Interviewer: A lone phenylalanine near the C-terminus stands out in a site rich in glutamates. The target is a bacterial DUF4256 domain-containing protein, and the binder is a nanobody.

Target sequence: MSILSHEETTELLNTLEARFITHPERHADTAWPDVLKRLQADERKLVVLAEMERTGGEPDVIQLPDGDLTFCDCSSETPSGRRSLCYDEQALAARKKNKPDGSAVALAEEIGIELLDEATYRHLQTLGTFDLKTSSWILTPEAIRQKGGALFCDRRYDHIFVYHNGADSYYAARGFRGMFIL

Starting nanobody: EVQLLESGGGEVQPGGSLRLSCAASGFTNGKRAMSWYRQAPGKQREWVSIILAFDYTFYAESVKGRFTISRDNAKNTLYLQMSSLRAEDTAVYYCARGKRANNFVTGEDNFYWGQGTLVTVKP

Computed backbone of the complex, before any changes:
Amino acid sequence: MSILSHEETTELLNTLEARFITHPERHADTAWPDVLKRLQADERKLVVLAEMERTGGEPDVIQLPDGDLTFCDCSSETPSGRRSLCYDEQALAARKKNKPDGSAVALAEEIGIELLDEATYRHLQTLGTFDLKTSSWILTPEAIRQKGGALFCDRRYDHIFVYHNGADSYYAARGFRGMFIL
Amino acid sequence: EVQLLESGGGEVQPGGSLRLSCAASGFTNGKRAMSWYRQAPGKQREWVSIILAFDYTFYAESVKGRFTISRDNAKNTLYLQMSSLRAEDTAVYYCARGKRANNFVTGEDNFYWGQGTLVTVKP
Repeated sequence: MSILSHEETTELLNTLEARFITHPERHADTAWPDVLKRLQADERKLVVLAEMERTGGEPDVIQLPDGDLTFCDCSSETPSGRRSLCYDEQALAARKKNKPDGSAVALAEEIGIELLDEATYRHLQTLGTFDLKTSSWILTPEAIRQKGGALFCDRRYDHIFVYHNGADSYYAARGFRGMFIL
Repeated sequence: EVQLLESGGGEVQPGGSLRLSCAASGFTNGKRAMSWYRQAPGKQREWVSIILAFDYTFYAESVKGRFTISRDNAKNTLYLQMSSLRAEDTAVYYCARGKRANNFVTGEDNFYWGQGTLVTVKP
């Protein structure tokens, strides 16, 4: 049975608080004490945040357009520990040569977060400047996935692009961002 | 398509032990969070335990120190080792897996459920 130590928990919370304070544009009218209270009420969230942090996500609180608060990966480039992955396990299993070590959907599920859909990705890009050198897989509509594809986003020329590739593709500069509802 | 099948229930004396299993199929990643719930006669279904990614485990206060959750990802099987059983542990035990990767969704409609396995601790 593994849980975060007191020292690991303290360091994580200090890191999250410092990030939160530095980026008030992300949080609407939310105060850190209210975020902290929710985290302390459910220690399972701290485990998820620790894994998001360990994989380079730099999670922070954002409010979705519908009013929900989330922790979302807010690293400037796609999280460094989340790259070189194909889209999902079906694509991974079907690949015969040069298999990547895993898939974005599988790692997201292992951490306990969900890939951003297009709307959420575009919303994140209104709160800062992200993915200038990297790209992020996003939640792909079933109609596209059933035909072998998957979607990714980046920011180039100060514009947000949604584009496609085969779900089995992977690149050192492609990863994913995820979120969970606070 | 997602299927969860519990087994290992039965009758046991107070202080006894049982090991429940939940065979899972119909999904491509067996590392995702999984949990046990139970429902005693006339009561609402209650959470018992959860195992998260990287094998972090959490337990309801009523079972801490007596129950141990574990899993074998290669076999897609979830386990609950129950010891020091008491009459109040009598219930149908269900394994569950969230429909979403987000571990913090609540409400029964957000989970896949097995059919359950009955554990009876004789008075």

How do they meet?

Designer: All structures and outcomes here are a structural model's predictions, plausible but unconfirmed by measurement. Numbering runs sequentially along each chain, without an antibody scheme. CDR1 meets target Glu109 and Glu110, CDR2 lies along the target helix carrying Val47, and CDR3 reaches that phenylalanine, Phe180.

Interviewer: Take the binder changes Tyr56Glu and Tyr59Thr. In CDR2, Tyr56 rests on target Ser2, Ile3 and Val47, while Tyr59 grazes Met1.

Designer: Predicted affinity is lower than the start's, and no reliable pose emerges. A charge probably suits that largely nonpolar patch poorly.

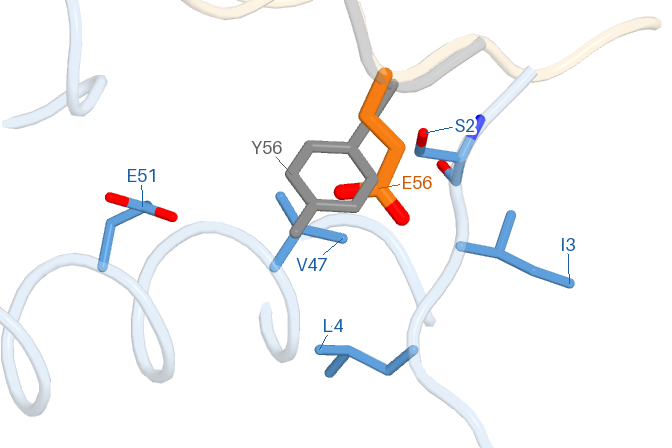
Tyr56Glu overlaid on the earlier pose near target Ile3 and Val47, with the old side chain gray, the new orange and target residues blue. Each close-up shows one of several predicted models, with close polar atoms joined by dashes; the text counts only contacts that most of the models share.

Interviewer: What about Lys31Ser in CDR1 and Phe58Glu in CDR2? The lysine touches target Glu110, and the ring covers Glu43, Arg44 and Val47.

Designer: The pair is expected to hurt. The binder's placement becomes uncertain, perhaps because an acid replaces a ring beside target Glu43.

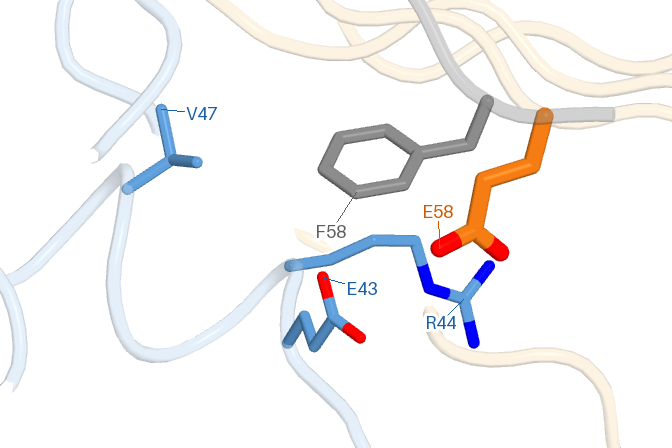
Phe58Glu beside target Glu43, Arg44 and Val47.

Interviewer: And Tyr56Ser with Phe104Val? Phe104, in CDR3, sits against target Arg44, Lys45, Val48 and Phe180.

Designer: That mutant comes out behind in the prediction, with no dependable pose. Removing two rings likely sacrifices buried surface.

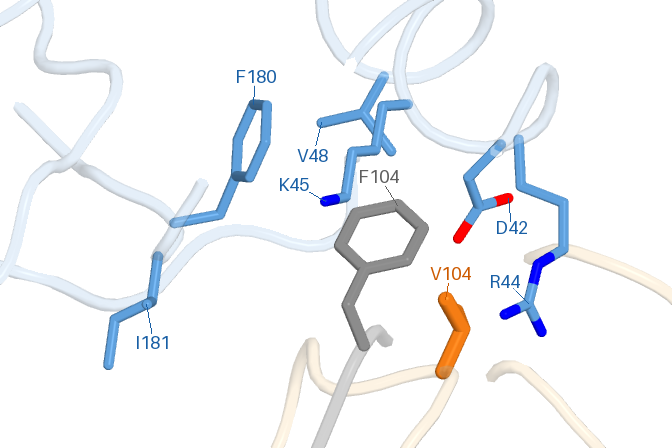
Phe104Val overlaid on the earlier pose, near target Val48 and Phe180.

Interviewer: In CDR3, Asn102Ser comes with Phe111Lys. Asn102 brushes target Gly112, Glu114 and Phe180, while binder Phe111 has no lasting contact.

Designer: They are predicted to be deleterious, so the start remains the running best. The pose is unresolved, and such light contacts don't explain why.

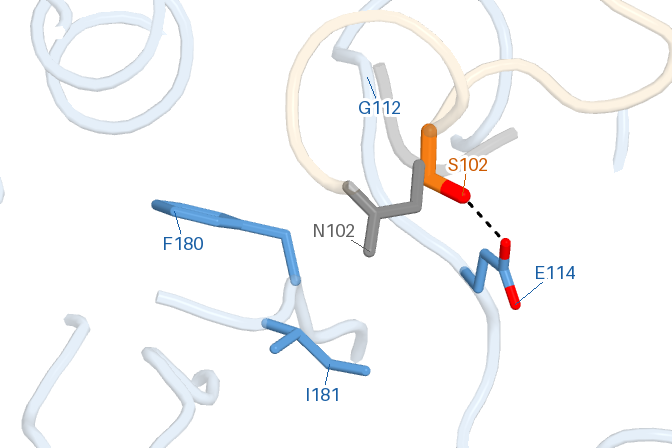
Asn102Ser near target Gly112, Glu114 and Phe180.

Interviewer: How about Ala53Gly in CDR2 and Ala101His in CDR3? The alanines touch target Glu110 and Glu109, respectively.

Designer: Predicted affinity is much higher, making this the running best. His101 hydrogen-bonds to target Glu109 and, through its backbone, to Glu114. Gly53 only skims target Glu110. Binder Tyr56 gains a hydrogen bond to target Glu51, while binder Leu52 eases off Val47. The added bonds may account for the gain, though neither change is isolated.

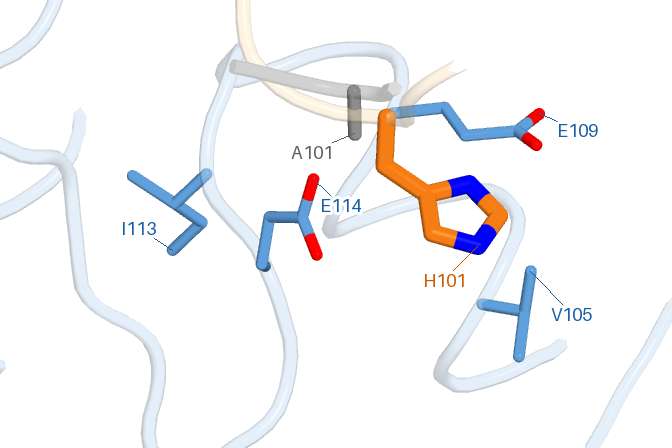
Ala101His near target Glu109, Ile113 and Glu114.

Interviewer: On that background, Arg97Glu and Phe104Leu? Arg97, in CDR3, makes no stable contact, while Phe104 still covers target Val48 and its neighbors.

Designer: The pair is predicted to be very damaging. Leu104 keeps target Arg44, Lys45 and Phe180 but loses Val48, although binder Lys31 gains a salt bridge to target Glu110. Poorer filling could be responsible, or the charge reversal could disturb the loop.

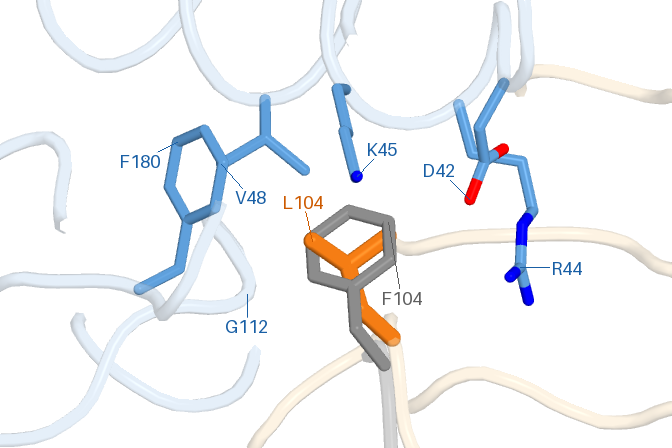
Phe104Leu among target Arg44, Lys45, Val48 and Phe180.

Interviewer: What of Asp55Tyr and Phe58Tyr in CDR2? Asp55 grazes target Met1 and Ser2, and Phe58 lies on the Val47 helix.

Designer: This mutant falls far behind in the prediction and cannot be placed confidently. Extra bulk at 55 or a poorly accommodated hydroxyl at 58 might be the cause.

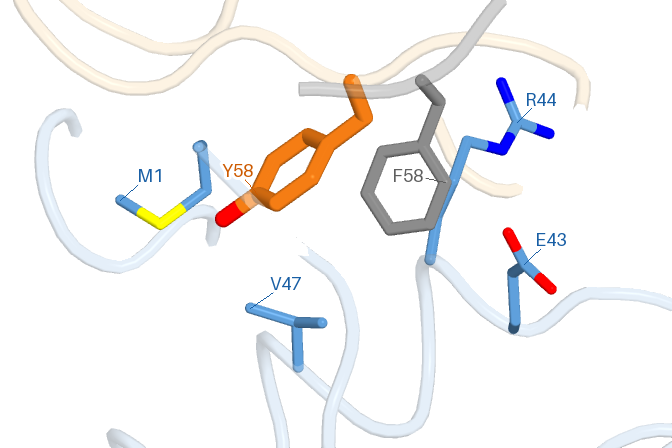
Phe58Tyr beside target Glu43, Arg44 and Val47.

Interviewer: Consider Phe54Leu and Asn103Val. Phe54, in CDR2, touches target Glu51, Glu110 and Ile111. Asn103, in CDR3, bonds backbone to backbone with target Gly112.

Designer: They are predicted to be beneficial, and both carry forward. Those contacts persist, and Leu54 adds a backbone hydrogen bond with target Glu110. Binder Phe58 and Asn102 pick up target Ile3 and Phe180, respectively, while Tyr56 loses its bond to Glu51. The smaller leucine may let the backbone settle closer.

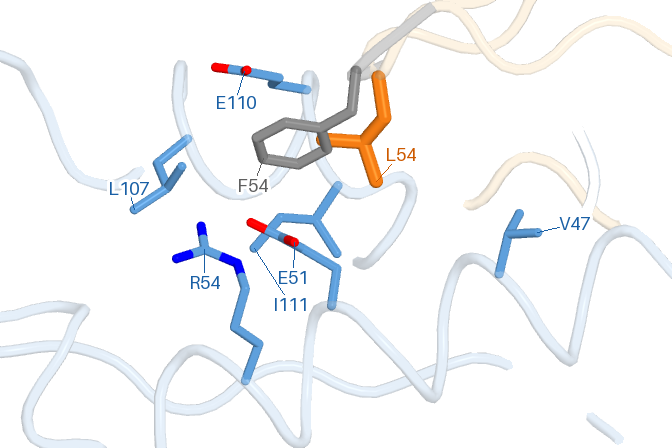
Phe54Leu near target Glu51, Glu110 and Ile111.

Interviewer: And Asp55Gly with His101Gly? Asp55 now has no consistent partner, and His101 leans on target Glu109 and Glu114.

Designer: This mutant comes out ahead in the prediction and becomes the running best. Gly101 trades those contacts for a backbone hydrogen bond with target Ile113. Gly55 holds no steady contact, and binder Lys31 stops packing against target Glu110. Glycine's flexibility may help either loop fit.

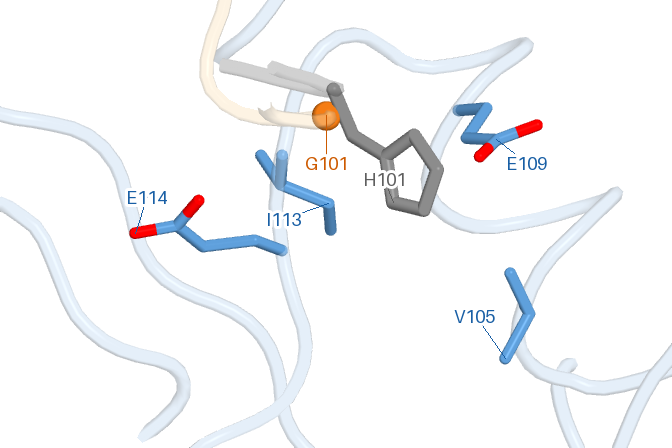
His101Gly near target Glu109, Ile113 and Glu114.

Interviewer: What about Leu52His and Arg100Tyr? Leu52, in CDR2, skims target Arg44, Val47 and Val48. Arg100, in CDR3, forms a salt bridge with target Glu114.

Designer: Predicted affinity is much lower. His52 bonds to the backbone of target Ile111, but Tyr100 hardly reaches Glu114, and binder Leu54 loses its backbone bond. Giving up the charge pair is a plausible cost.

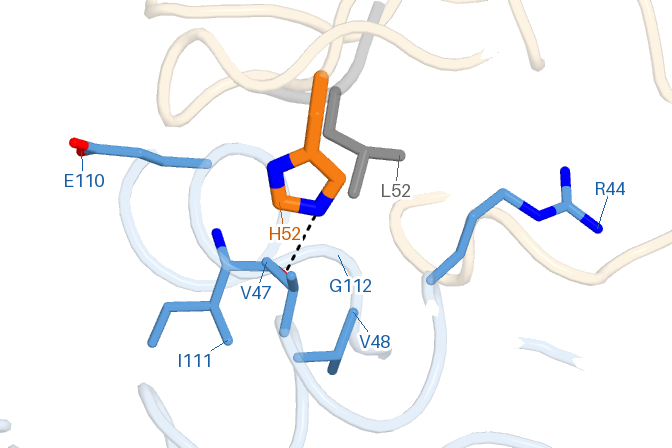
Leu52His near target Val47, Val48 and Ile111.

Interviewer: Then Tyr56Ser and Gly101Val? Tyr56 now spans target Met1, Ser2, Ile3 and Val47, and Gly101 bonds to Ile113.

Designer: They are expected to hurt badly. Ser56 retains only Val47. Val101 touches target Glu109, Gly112 and Ile113, but the backbone bonds from binder positions 101 and 103 vanish. A branched side chain probably pushes the backbones out of alignment.

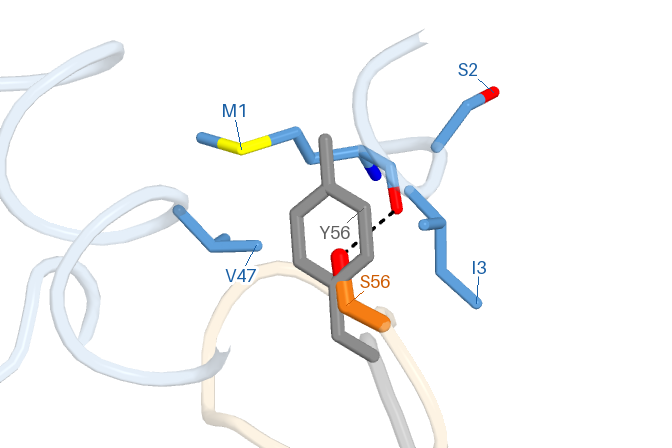
Tyr56Ser beside target Met1, Ser2, Ile3 and Val47.

Interviewer: How do Asn102Tyr and Val105Ile fare in CDR3? Asn102 touches target Glu114 and Phe180, while Val105 has no regular contact.

Designer: They come out behind in the prediction. Tyr102 adds target Ile113 and Ile181, but binder Gly101 switches its bond from Ile113 to Glu114. The larger ring may displace the loop.

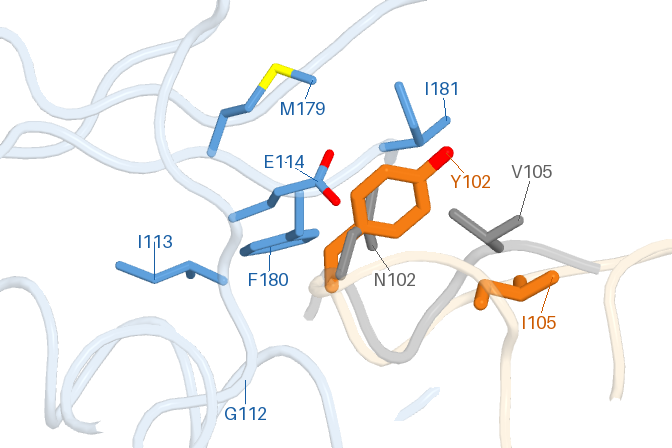
Asn102Tyr and Val105Ile, with target Ile113, Glu114, Phe180 and Ile181.

Interviewer: And Leu54Asn with Gly101Ala? The old residues bond to the target backbone at Glu110 and Ile113.

Designer: That is predicted to be strongly deleterious. Asn54 keeps its bond but loses packing against target Glu51 and Ile111. Ala101 touches target Glu109 and lacks the Ile113 bond. Lost nonpolar contact and lost backbone pairing could both contribute.

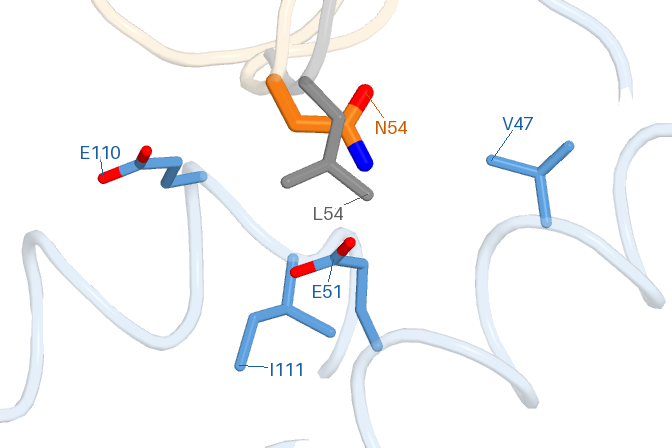
Leu54Asn near target Glu51, Glu110 and Ile111.

Interviewer: What about Tyr56Leu and Phe58Met, replacing the two rings on target Val47?

Designer: Predicted affinity is far lower. Leu56 loses target Met1 and Ser2, and Met58 loses Glu43. Hydrophobicity alone seems insufficient, as flat rings cover more of this surface.

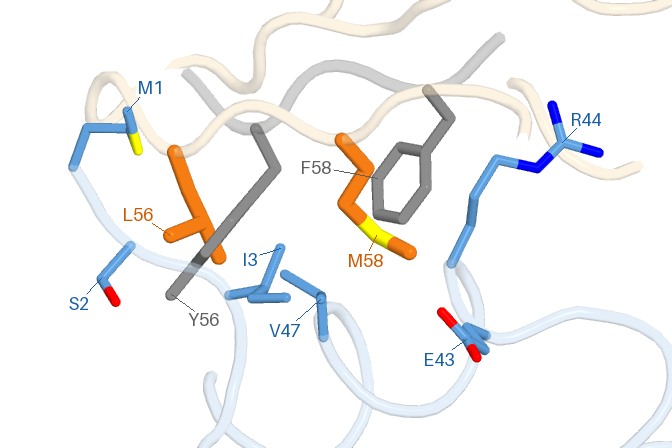
Tyr56Leu and Phe58Met near target Ile3, Arg44 and Val47.

Interviewer: Take Leu54Tyr and Gly101Ile, at the positions bonded to target Glu110 and Ile113.

Designer: They are predicted to be highly damaging. Tyr54 keeps leucine's packing partners and Ile101 meets target Glu109, but binder positions 54, 101 and 103 all lose their backbone bonds. Bulk likely obstructs the close approach those bonds need.

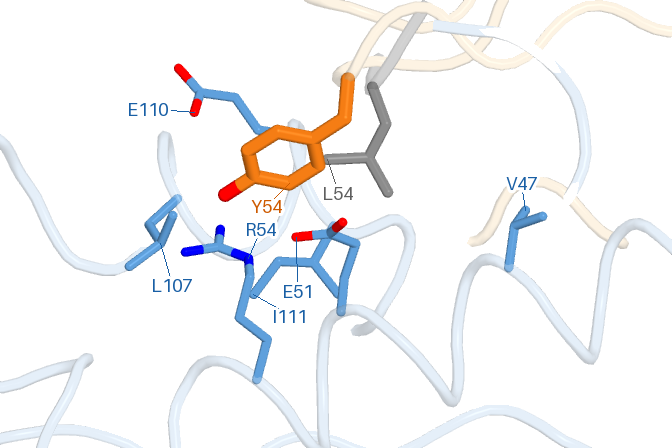
Leu54Tyr near target Glu51, Glu110 and Ile111.

Interviewer: And Asn102Asp with Phe104Ser? Both old residues lie against target Phe180.

Designer: The pair is expected to hurt. Both new residues bond to the backbone of target Ile181, but Ser104 abandons the ring's contacts, and binder Gly101 loses its Ile113 bond. Polar bonds apparently don't repay the lost packing.

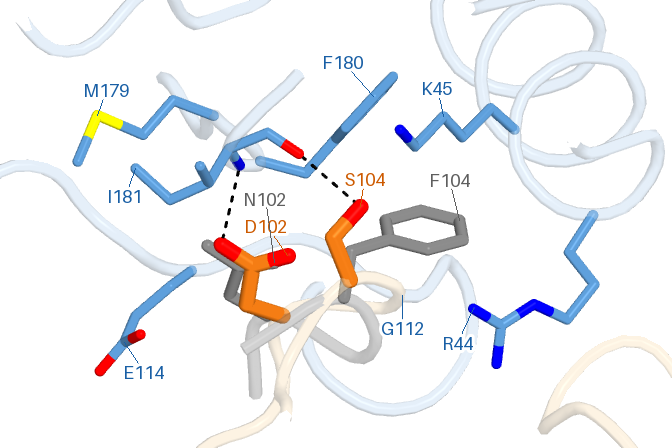
Asn102Asp and Phe104Ser near target Phe180 and Ile181.

Interviewer: What of Leu52Ile and Leu54Phe? Leu52 only brushes the target's Val47 helix, while Leu54 touches Glu51, Glu110 and Ile111.

Designer: Predicted affinity is lower. Ile52 settles against target Arg44, and binder Tyr56 regains its bond to Glu51. Phe54 keeps the packing but loses the backbone bond to target Glu110, again suggesting that a ring there hinders pairing.

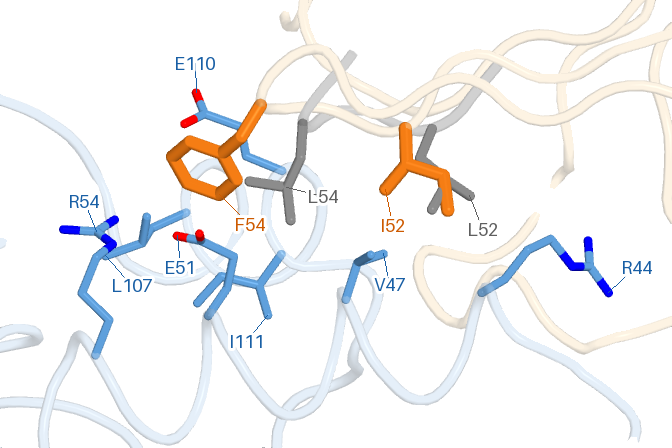
Leu54Phe and Leu52Ile near target Arg44, Glu51 and Glu110.

Interviewer: Which design ranks highest overall?

Designer: The one carrying Ala53Gly, Phe54Leu, Asp55Gly, Ala101Gly and Asn103Val. Its predicted affinity is much higher than the start's, and its interface is modelled with confidence.

Final nanobody: EVQLLESGGGEVQPGGSLRLSCAASGFTNGKRAMSWYRQAPGKQREWVSIILGLGYTFYAESVKGRFTISRDNAKNTLYLQMSSLRAEDTAVYYCARGKRGNVFVTGEDNFYWGQGTLVTVKP

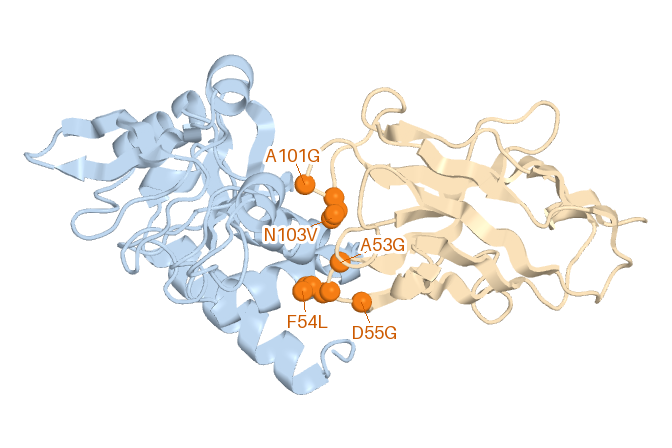
The final complex, target pale blue and binder pale orange, with side chains that differ from the start as orange spheres.

Interviewer: So what does this target want from a binder?

Designer: The predictions favor backbone pairing with target Glu110, Gly112 and Ile113, supplied by binder Lys31, Leu54, Val103 and Gly101. That goes with a medium nonpolar side chain at 54 and glycine at 101, although histidine there also features in a gain.

They also favor binder rings, with Tyr56 and Phe58 over target Val47 and Phe104 between target Val48 and Phe180. Binder Arg32 and Arg100 supply positive charge for target Glu109 and Glu114.

Because the changes come in pairs, each preference is an inference. Still, the predictions argue against shrinking those rings or making them more polar, removing the charge at 100, and adding bulk at 54, 101 or 102 that costs backbone hydrogen bonds.